Nanobody design against a Pseudomonas colicin immunity protein

An aspartate on a strand of the target, a colicin immunity protein from Pseudomonas, lay where the three CDR loops of the starting nanobody met. The site around it mixed exposed hydrophobic side chains with acidic and basic ones. All structures and binding outcomes described here were computed, not measured.

Target sequence: MPESTNHLFAYVRKISDFRPDVTAIVLFNLKVEDDYRVYLEIRFKDYGKLQIEGDHLMLGLDEALESAKFEYGILPIDWRVMSEAEIQRIPFFVGGTSV

Starting nanobody: QVQLVESGGGLVQAGGSLRLSCAASGLVPLINTYAWFRRAPGKEREFVAAIRTIGGRTYYADSVKGRFTISRDHAKNTVSLQMNSLRPEDTAVYYCAASREGPRNVDEVEPIMEYWGQGTRVTVSA

Predicted structure:
């Protein structure tokens, strides 16, 4: 059965020692090669202004969720599914041409 | 965790073309950025080109824009550098590199590279 939840958003619960400017996390569910489901973690300094700190590829949903919990204190209840409008605002999906 | 092997280097006359390839193995699905760097004799390593695996954005050093093209073959887990209009100053050892991170701009590419190949030599004769 295919996964119906593709893209998740959460505010961080704690300030990361390693990445102290990050306030929100997006996980994009990607299927790259083979049968791996890879998630792109997009780290935001300010989600409302689309100020991106960086991005990082991760294997599988379980790894992504555990990493977010460890680094940012994010709990299962904190995640929500992104709307299509939100997805379209992310530079990767709006054509990949923004600076 | 990721191994990179370059191939395709050799001797070519100025004005000619050469295509380098970089084969990736290991945890390839984690690679977010591939890049090419080069080191000429007696000089420091310099950035040549990079490509994001998500979205396909490309980055080029000014010295190679319009002459070199970076591309990725998703099915073969390879990244290639097509080098056209070669000049003697393109003579160098070319290195493939990769990272799980995505660079925000050209200056960020080298600092985020995590995996490096051993290099392939390109010699451009006058």
């Amino acid at each position: 059965m295919p996964e119906s939840t593709n893209h998740l958003f959460a505010y961080v619960r704690k300030i990361s020692d390693f990445r102290p400017d990050v306030t929100a996390i997006v996980l994009f569910n990607l299927k790259v090669e083979d049968d791996y489901r890879v998630y792109l973690e997009i780290r935001f300094k300010d989600y409302g202004k689309l100020q991106i700190e960086g991005d990082h590829l991760m294997l599988g949903l379980d790894e992504a969720l555990e990493s977010a919990k460890f680094e940012y204190g994010i709990l299962p209840i904190d995640w929500r599914v992104m709307s299509e409008a939100e997805i379209q605002r992310i530079p990767f999906f709006v054509g990949g041409t923004s600076v | 965790q990721v191994q990179l092997v370059e191939s395709g280097g050799g001797l070519v006359q100025a004005g000619g073309s050469l295509r380098l390839s970089c084969a990736a193995s290991g945890l390839v699905p984690l690679i977010n950025t591939y890049a090419w760097f080069r080191r000429a004799p007696g000089k420091e390593r310099e950035f040549v080109a990079a490509i994001r695996t998500i979205g396909g954005r490309t980055y080029y050093a000014d010295s190679v824009k319009g002459r070199f093209t970076i591309s990725r073959d998703h099915a073969k887990n390879t990244v290639s550098l097509q080098m056209n209009s070669l000049r003697p100053e393109d003579t160098a050892v070319y290195y493939c590199a990769a990272s799980r991170e995505g660079p925000r701009n050209v200056d960020e590419v080298e600092p985020i590279m995590e995996y490096w190949g051993q290099g392939t030599r390109v010699t451009v004769s006058a």

Residues are numbered sequentially along each chain, not by an antibody scheme. In the starting model, that aspartate, target Asp55, formed a salt bridge with binder Arg52 in CDR2, a hydrogen bond with Asn32 in CDR1 and a main-chain hydrogen bond with Gly102 in CDR3. The backbone of binder Arg100 paired with that of target Leu57. Binder Glu101 formed salt bridges with target Arg19 and Arg43 and rested against His56.

Among the nonpolar contacts, binder Pro29 lay on target Tyr36, binder Leu30 on target Leu57, Met58 and Leu59, and binder Ile54 on target Leu30 and Leu57. The nanobody's framework His74 touched target Glu33, and its Arg104 sat near the like charge of target Lys45. Each trial was built on and compared with the best design so far, called the reference.

Trial 1 made P29I and L30I in CDR1, and predicted affinity stayed about the same. Ile29 kept the proline's contact with target Tyr36 and also reached Val38. Ile30 held on to target Leu59 but lost Leu57 and Met58, while binder Arg104 gained a hydrogen bond to the backbone of target Glu53. The gains and losses may have offset each other. Neither mutation was kept.

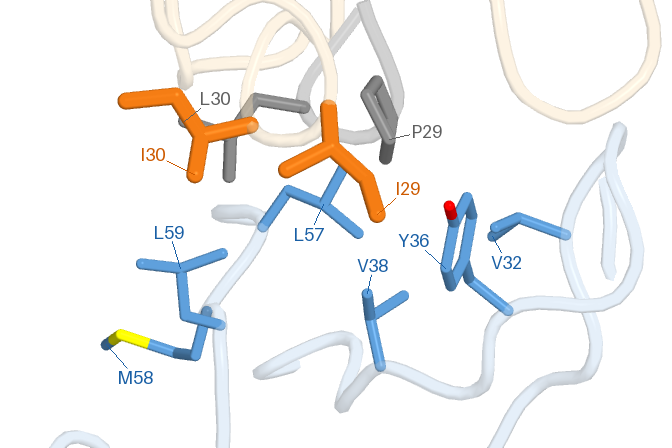
P29I and L30I near target Tyr36, Val38, Leu57, Met58 and Leu59, with old side chains in gray, new ones in orange and target residues in blue. In every panel, a dashed line is a polar contact in that particular model; the description keeps to bonds found in a majority of the models.

Trial 2 combined L30Y in CDR1 with R52I in CDR2 and gave a far poorer predicted binder. The variant could not be placed reliably on the target, so its contacts were unknown. Isoleucine could not replace the arginine's salt bridge to target Asp55, and tyrosine may have been too bulky for the leucine's place against target Leu57 to Leu59. This trial could not separate the two effects.

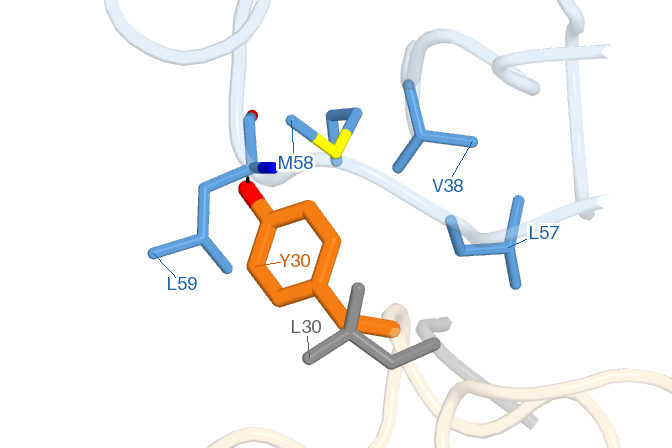
L30Y beside target Val38, Leu57, Met58 and Leu59.

With L27G and R52Q in trial 3, predicted affinity fell sharply. No dependable model of the complex emerged. Binder Leu27 in CDR1 had only grazed target Leu59, which made the loss of Arg52 the likelier cause, although glycine could also have loosened the loop. Glutamine can donate hydrogen bonds, but it is shorter than arginine and offers an aspartate no countercharge.

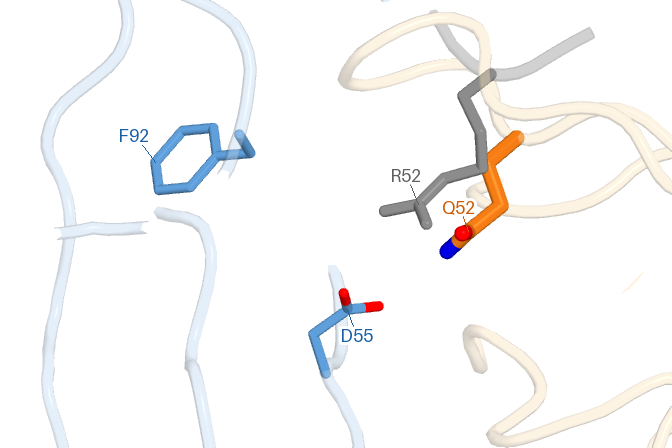
R52Q with target Asp55 and Phe92.

The mutations of trial 4, L30A and R52Y, were expected to reduce affinity. The binding geometry was again uncertain. Alanine removed most of the side chain that had covered target Leu57, Met58 and Leu59, and tyrosine removed the positive charge facing target Asp55. The contacts did not explain why this drop was milder than the previous two.

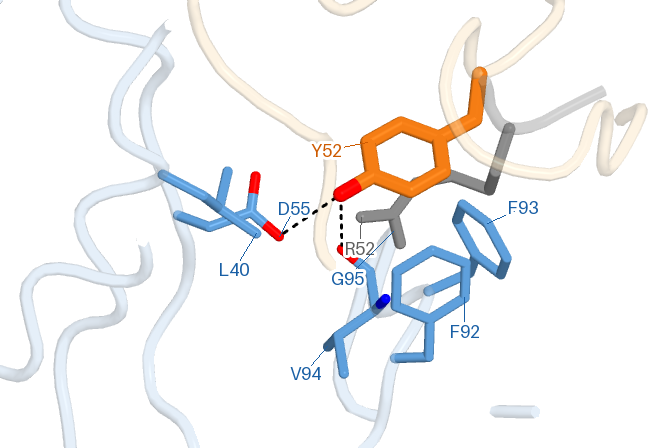
R52Y among target Leu40, Asp55, Phe92, Phe93 and Val94.

Trial 5, N32G in CDR1, left predicted affinity essentially unchanged. The asparagine's hydrogen bond to target Asp55 disappeared, and its packing against Leu57 dwindled to a faint touch. Elsewhere, the backbone of binder Gly102 gained a hydrogen bond to target Asp55, and binder Arg104 gained one to the backbone of target Glu53. The asparagine appeared dispensable, perhaps because CDR3 compensated, but the starting design remained the reference.

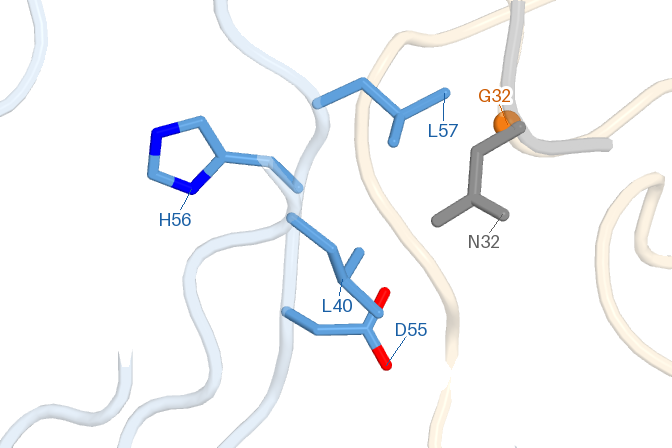
N32G next to target Leu40, Asp55, His56 and Leu57.

Trial 6 made R52I alone, and the result was a much poorer predicted binder. In place of a complex with a salt bridge to target Asp55, there was no trustworthy arrangement of the chains. This mutation was therefore sufficient for a loss like that in trial 2, without any change at binder position 30. A short nonpolar side chain probably left the aspartate covered by the nanobody but without a charged partner.

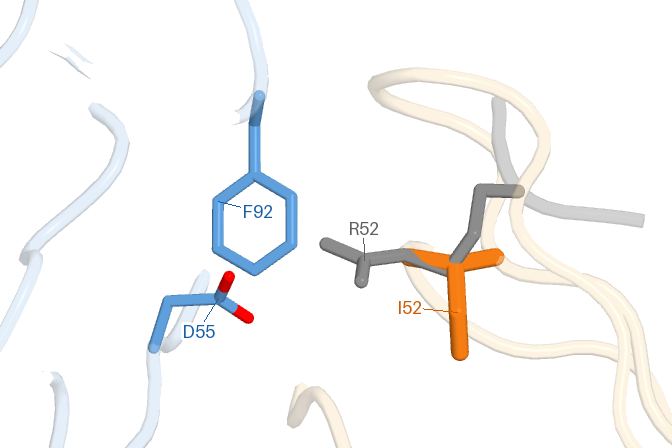
R52I with target Asp55 and Phe92.

In trial 7, R52Y and R57N, both in CDR2, lowered predicted affinity greatly. The nanobody found no well-defined position on the target. Binder Arg57 had only brushed target Gly96 and Ser98, so the missing salt bridge from Arg52 to target Asp55 was again the simpler explanation. A contribution from Asn57 could not be excluded.

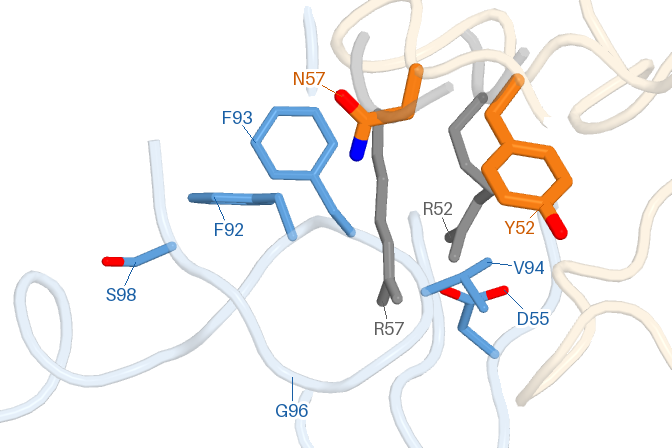
R52Y and R57N with target Asp55, Phe92, Phe93, Gly96 and Ser98.

Trial 8 introduced V28T in CDR1 and T53R in CDR2, and predicted affinity rose. Binder Thr53 had scarcely reached target Leu57, whereas Arg53 lay against target Val32 and formed a salt bridge with Glu33. Arginine suits such a spot because its aliphatic stem can cover a hydrophobic residue while its tip meets a carboxylate. At position 28, the valine's marginal contact with target Glu33 gave way to no persistent contact, and the backbone of binder Gly102 added a hydrogen bond to target Asp55. The contacts pointed to Arg53, though this trial did not isolate it. Both mutations entered the reference.

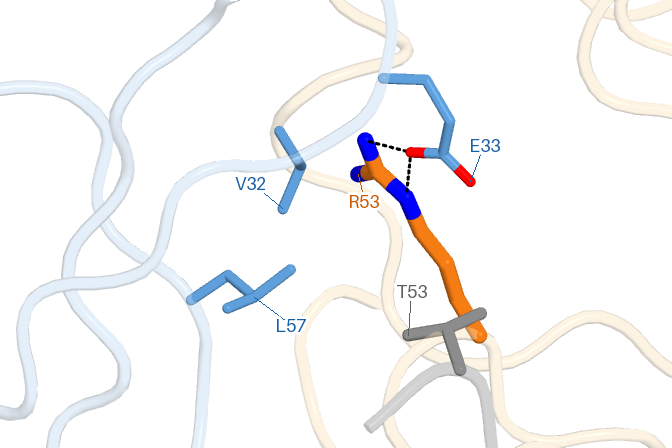
T53R with target Val32, Glu33 and Leu57.

Trial 9 applied L30I and R52A to the new reference and was expected to reduce affinity severely. The complex could not be modelled with confidence. Binder Leu30 had been lying against target Met58 and Leu59, and isoleucine had been tolerated there in trial 1, so suspicion fell mainly on the lost bridge to target Asp55. The neighboring binder Arg53 did not rescue the variant, which suggested that the placement of a positive charge mattered more than its mere presence in CDR2.

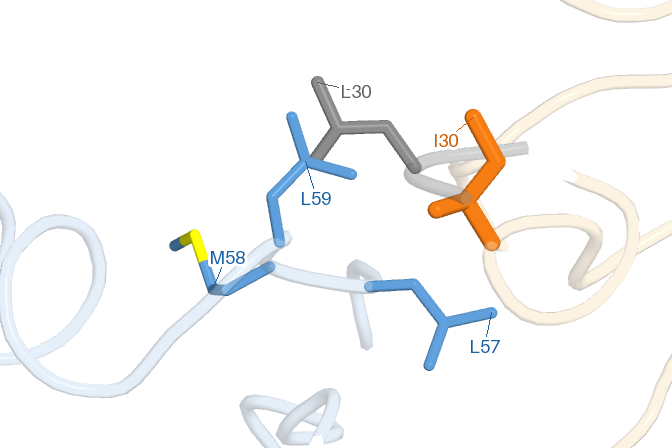
L30I beside target Leu57, Met58 and Leu59.

Trial 10 paired P29H in CDR1 with R57G in CDR2 and produced a better predicted binder. His29 rested on target Tyr36, as the proline had. Binder Arg57 had made no lasting contact in the reference, and Gly57 only skimmed target Gly96. Farther away, binder Arg104 settled against target Glu53 and hydrogen-bonded to its backbone. An imidazole ring may suit the tyrosine, and glycine may have eased the CDR2 turn, but neither mutation could be credited alone. Both were carried forward.

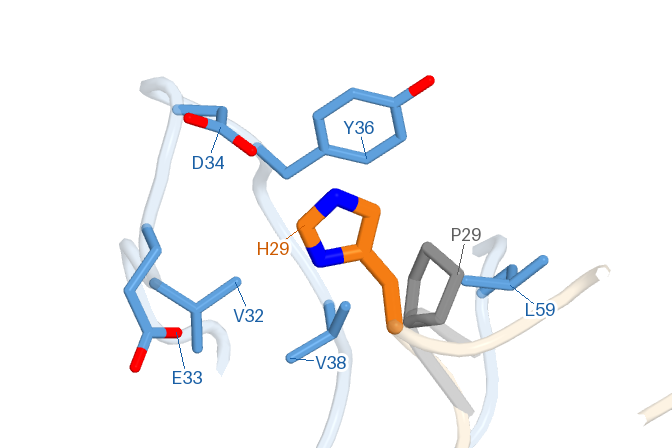
P29H among target Val32, Glu33, Asp34, Tyr36, Val38 and Leu59.

Trial 11 combined the reversion H29P with I54L in CDR2, and predicted affinity fell. Position 29 touched target Tyr36 with either side chain. Leu54 kept the isoleucine's contact with target Leu57 but lost target Leu30, suggesting that branching mattered on this hydrophobic patch even at equal size. Removing the histidine may also have undone part of the previous gain. The reference was retained.

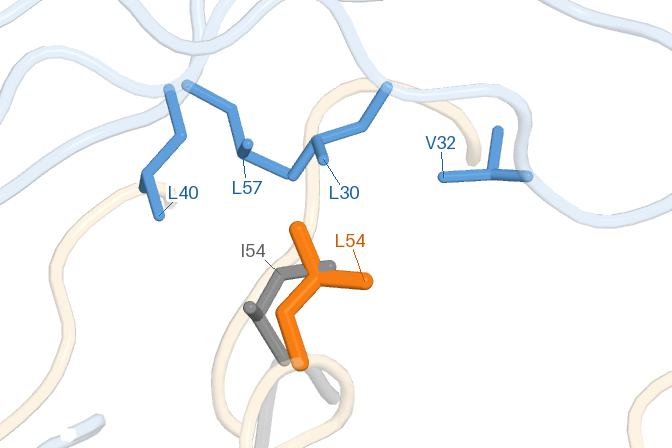
I54L with target Leu30, Val32, Leu40 and Leu57.

In trial 12, the CDR3 mutations E101Y and G102D made a far poorer predicted binder. No credible binding mode was found. Tyrosine could not reproduce the glutamate's salt bridges to target Arg19 and Arg43. Binder Gly102 had hydrogen-bonded to target Asp55 through its backbone, so an aspartate there would probably crowd the strand and bring negative charges together. Either change could have accounted for the loss.

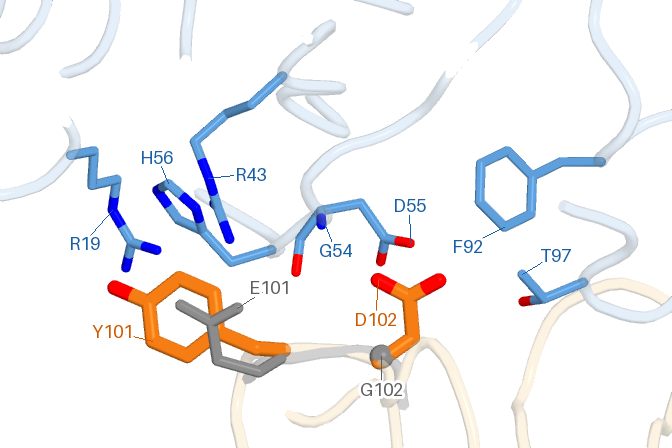
E101Y and G102D, laid onto the earlier design's pose, with target Arg19, Arg43, Gly54, Asp55 and His56.

Trial 13, P103V in CDR3, was expected to enhance affinity. Neither proline nor valine made a stable contact with the target, so direct contacts did not explain the gain. Elsewhere, binder Arg104 was no longer close to target Lys45 and stopped packing against Glu53, while binder His29 picked up target Glu33. Removing the proline's backbone constraint may have let the loop adjust and relieved some charge repulsion. This variant became the reference.

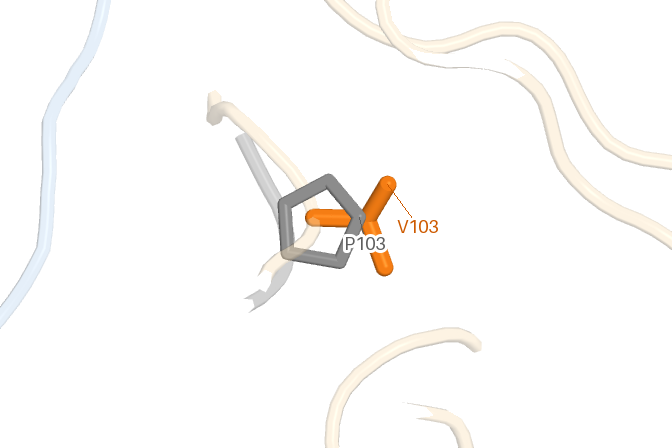
P103V in the binder, with no target residue close enough to be drawn.

Trial 14 made H29F in CDR1, and predicted affinity dropped. The histidine had lain against target Glu33 and Tyr36, but phenylalanine left both and contacted target Leu59 instead. An aromatic ring alone was evidently not enough. The smaller, polar histidine probably fitted better beside the glutamate, and it stayed in the reference.

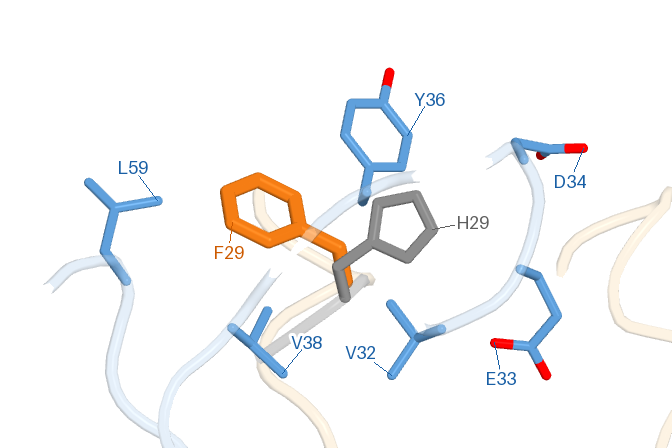
H29F among target Glu33, Asp34, Tyr36, Val38 and Leu59.

Trial 15 made R53V in CDR2 and R104L in CDR3, yielding a poorer predicted binder. Val53 lost the salt bridge to target Glu33 and found no regular partner. Arg104 had packed against target Ile52 and hydrogen-bonded to the backbones of Ile52 and Glu53, whereas leucine, with no side-chain donor, made only glancing contact from target Ile52 to Asp55. Binder His29 also lost target Glu33, although the backbone of binder Gly102 gained a hydrogen bond to target Asp55. The polar contacts of either arginine, or of both, could have been the costly loss.

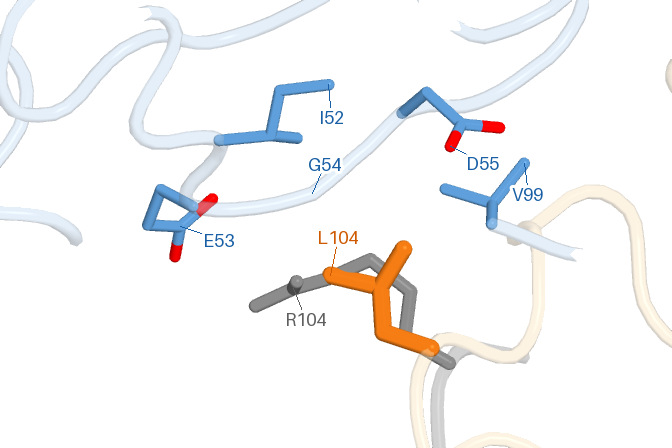
R104L along target Ile52, Glu53, Gly54 and Asp55.

With E101K and R104N in trial 16, both in CDR3, predicted affinity fell steeply. Lys101 still rested on target His56, but the salt bridges to target Arg19 and Arg43 were gone, and a positive charge now sat near Arg19. The shorter Asn104 lost the arginine's hydrogen bonds and only lightly touched target Glu53 to Asp55. Since trial 15 had also removed Arg104 with a smaller penalty, the charge reversal was probably the larger problem, though it was not tested alone.

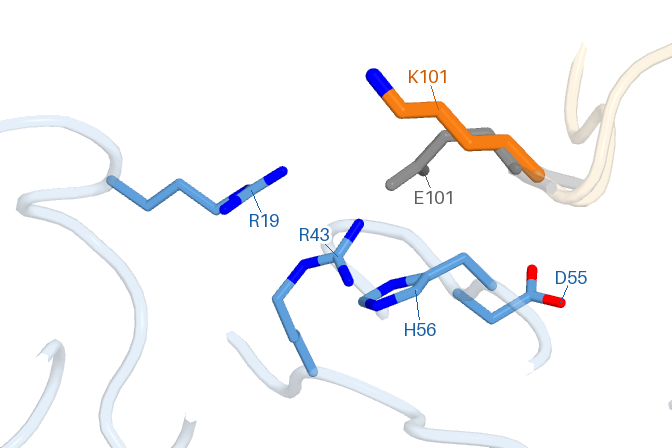
E101K with target Arg19, Arg43, Asp55 and His56.

Trial 17 made the single reversion R53T, which was expected to reduce affinity. The salt bridge to target Glu33 was replaced by a slight touch on target Leu57. The nanobody's framework Arg72, which also bridged to Glu33 in the reference, lost that interaction too. With binder Thr28 still present, this trial isolated the value of Arg53 and supported the reading of trial 8. Arg53 may also have helped hold the glutamate within reach of the framework.

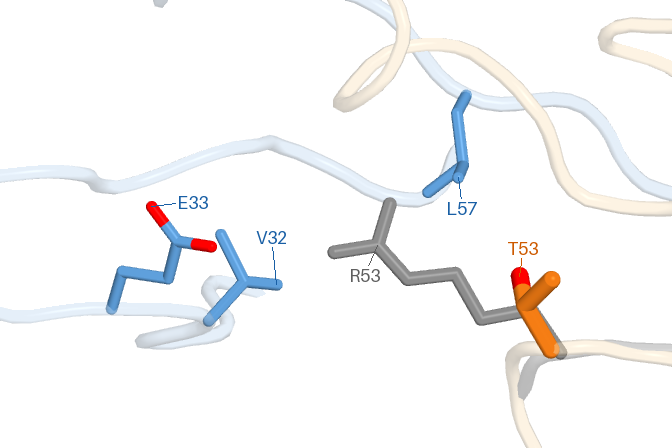
R53T with target Val32, Glu33 and Leu57.

In trial 18, R100H in CDR3 made no appreciable difference to predicted affinity. Histidine preserved the main-chain hydrogen bond with target Leu57, an interaction that does not call for a particular side chain. Binder Leu30 regained contact with target Leu57, while binder His29 lost target Glu33. The mutation was not adopted.

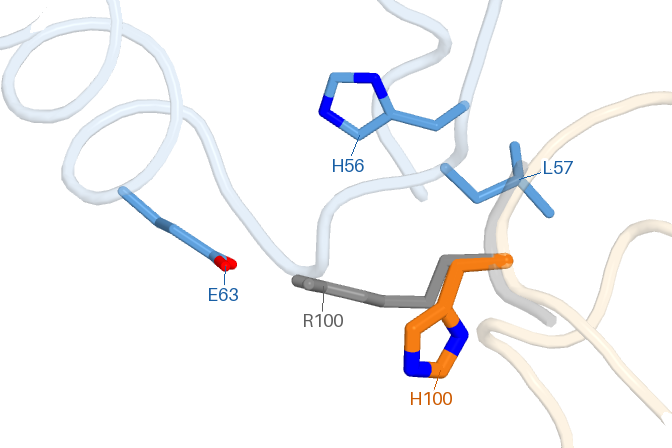
R100H near target His56, Leu57 and Glu63.

The best design overall was the reference established in trial 13, carrying V28T, P29H, T53R, R57G and P103V. It was a far better predicted binder than the starting nanobody, and its interface was modelled with confidence.

Final nanobody: QVQLVESGGGLVQAGGSLRLSCAASGLTHLINTYAWFRRAPGKEREFVAAIRRIGGGTYYADSVKGRFTISRDHAKNTVSLQMNSLRPEDTAVYYCAASREGVRNVDEVEPIMEYWGQGTRVTVSA

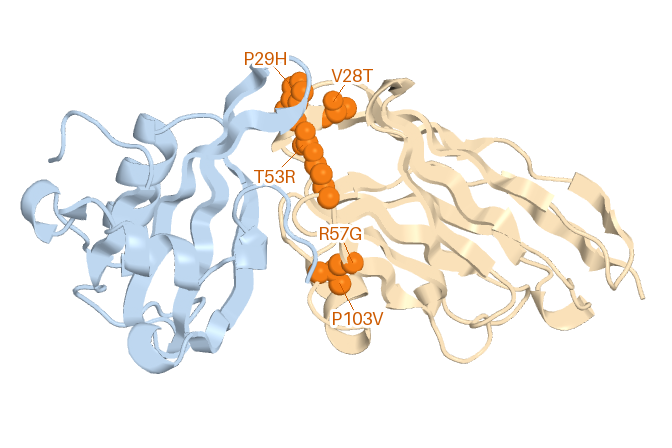
The whole final complex, with the target in pale blue, the binder in pale orange and the side chains that differ from the start as orange spheres.

Taken together, the predictions favored a binder that matched the target's charges position by position. Binder Arg52 bridged to target Asp55 and, in the final model, lay against Phe93; every variant lacking it was a poorer predicted binder with no reliable placement. Binder Arg53 paired with target Glu33, supported by framework Arg72 and His74. An acidic side chain at binder position 101 suited target Arg19 and Arg43, and a long hydrogen-bond donor at 104 suited the backbone of target Ile52 and Glu53, although both positions were changed only alongside others.

Around these charges, the models favored main-chain pairing of binder positions 100 and 102 with the target strand, with glycine retained at 102. They placed binder His29 against target Glu33 and Tyr36, an aliphatic side chain at binder position 30 against target Met58 and Leu59, and binder Ile54 against target Leu30 and Leu57. Valine was preferred to proline at binder position 103, while positions 32 and 100 tolerated the substitutions tried. The predictions argued against removing Arg52 or Arg53 and against phenylalanine at 29. With less certainty, because the mutations came in pairs, they also argued against a neutral or positive residue at 101, aspartate at 102, a shorter side chain at 104 and leucine at 54.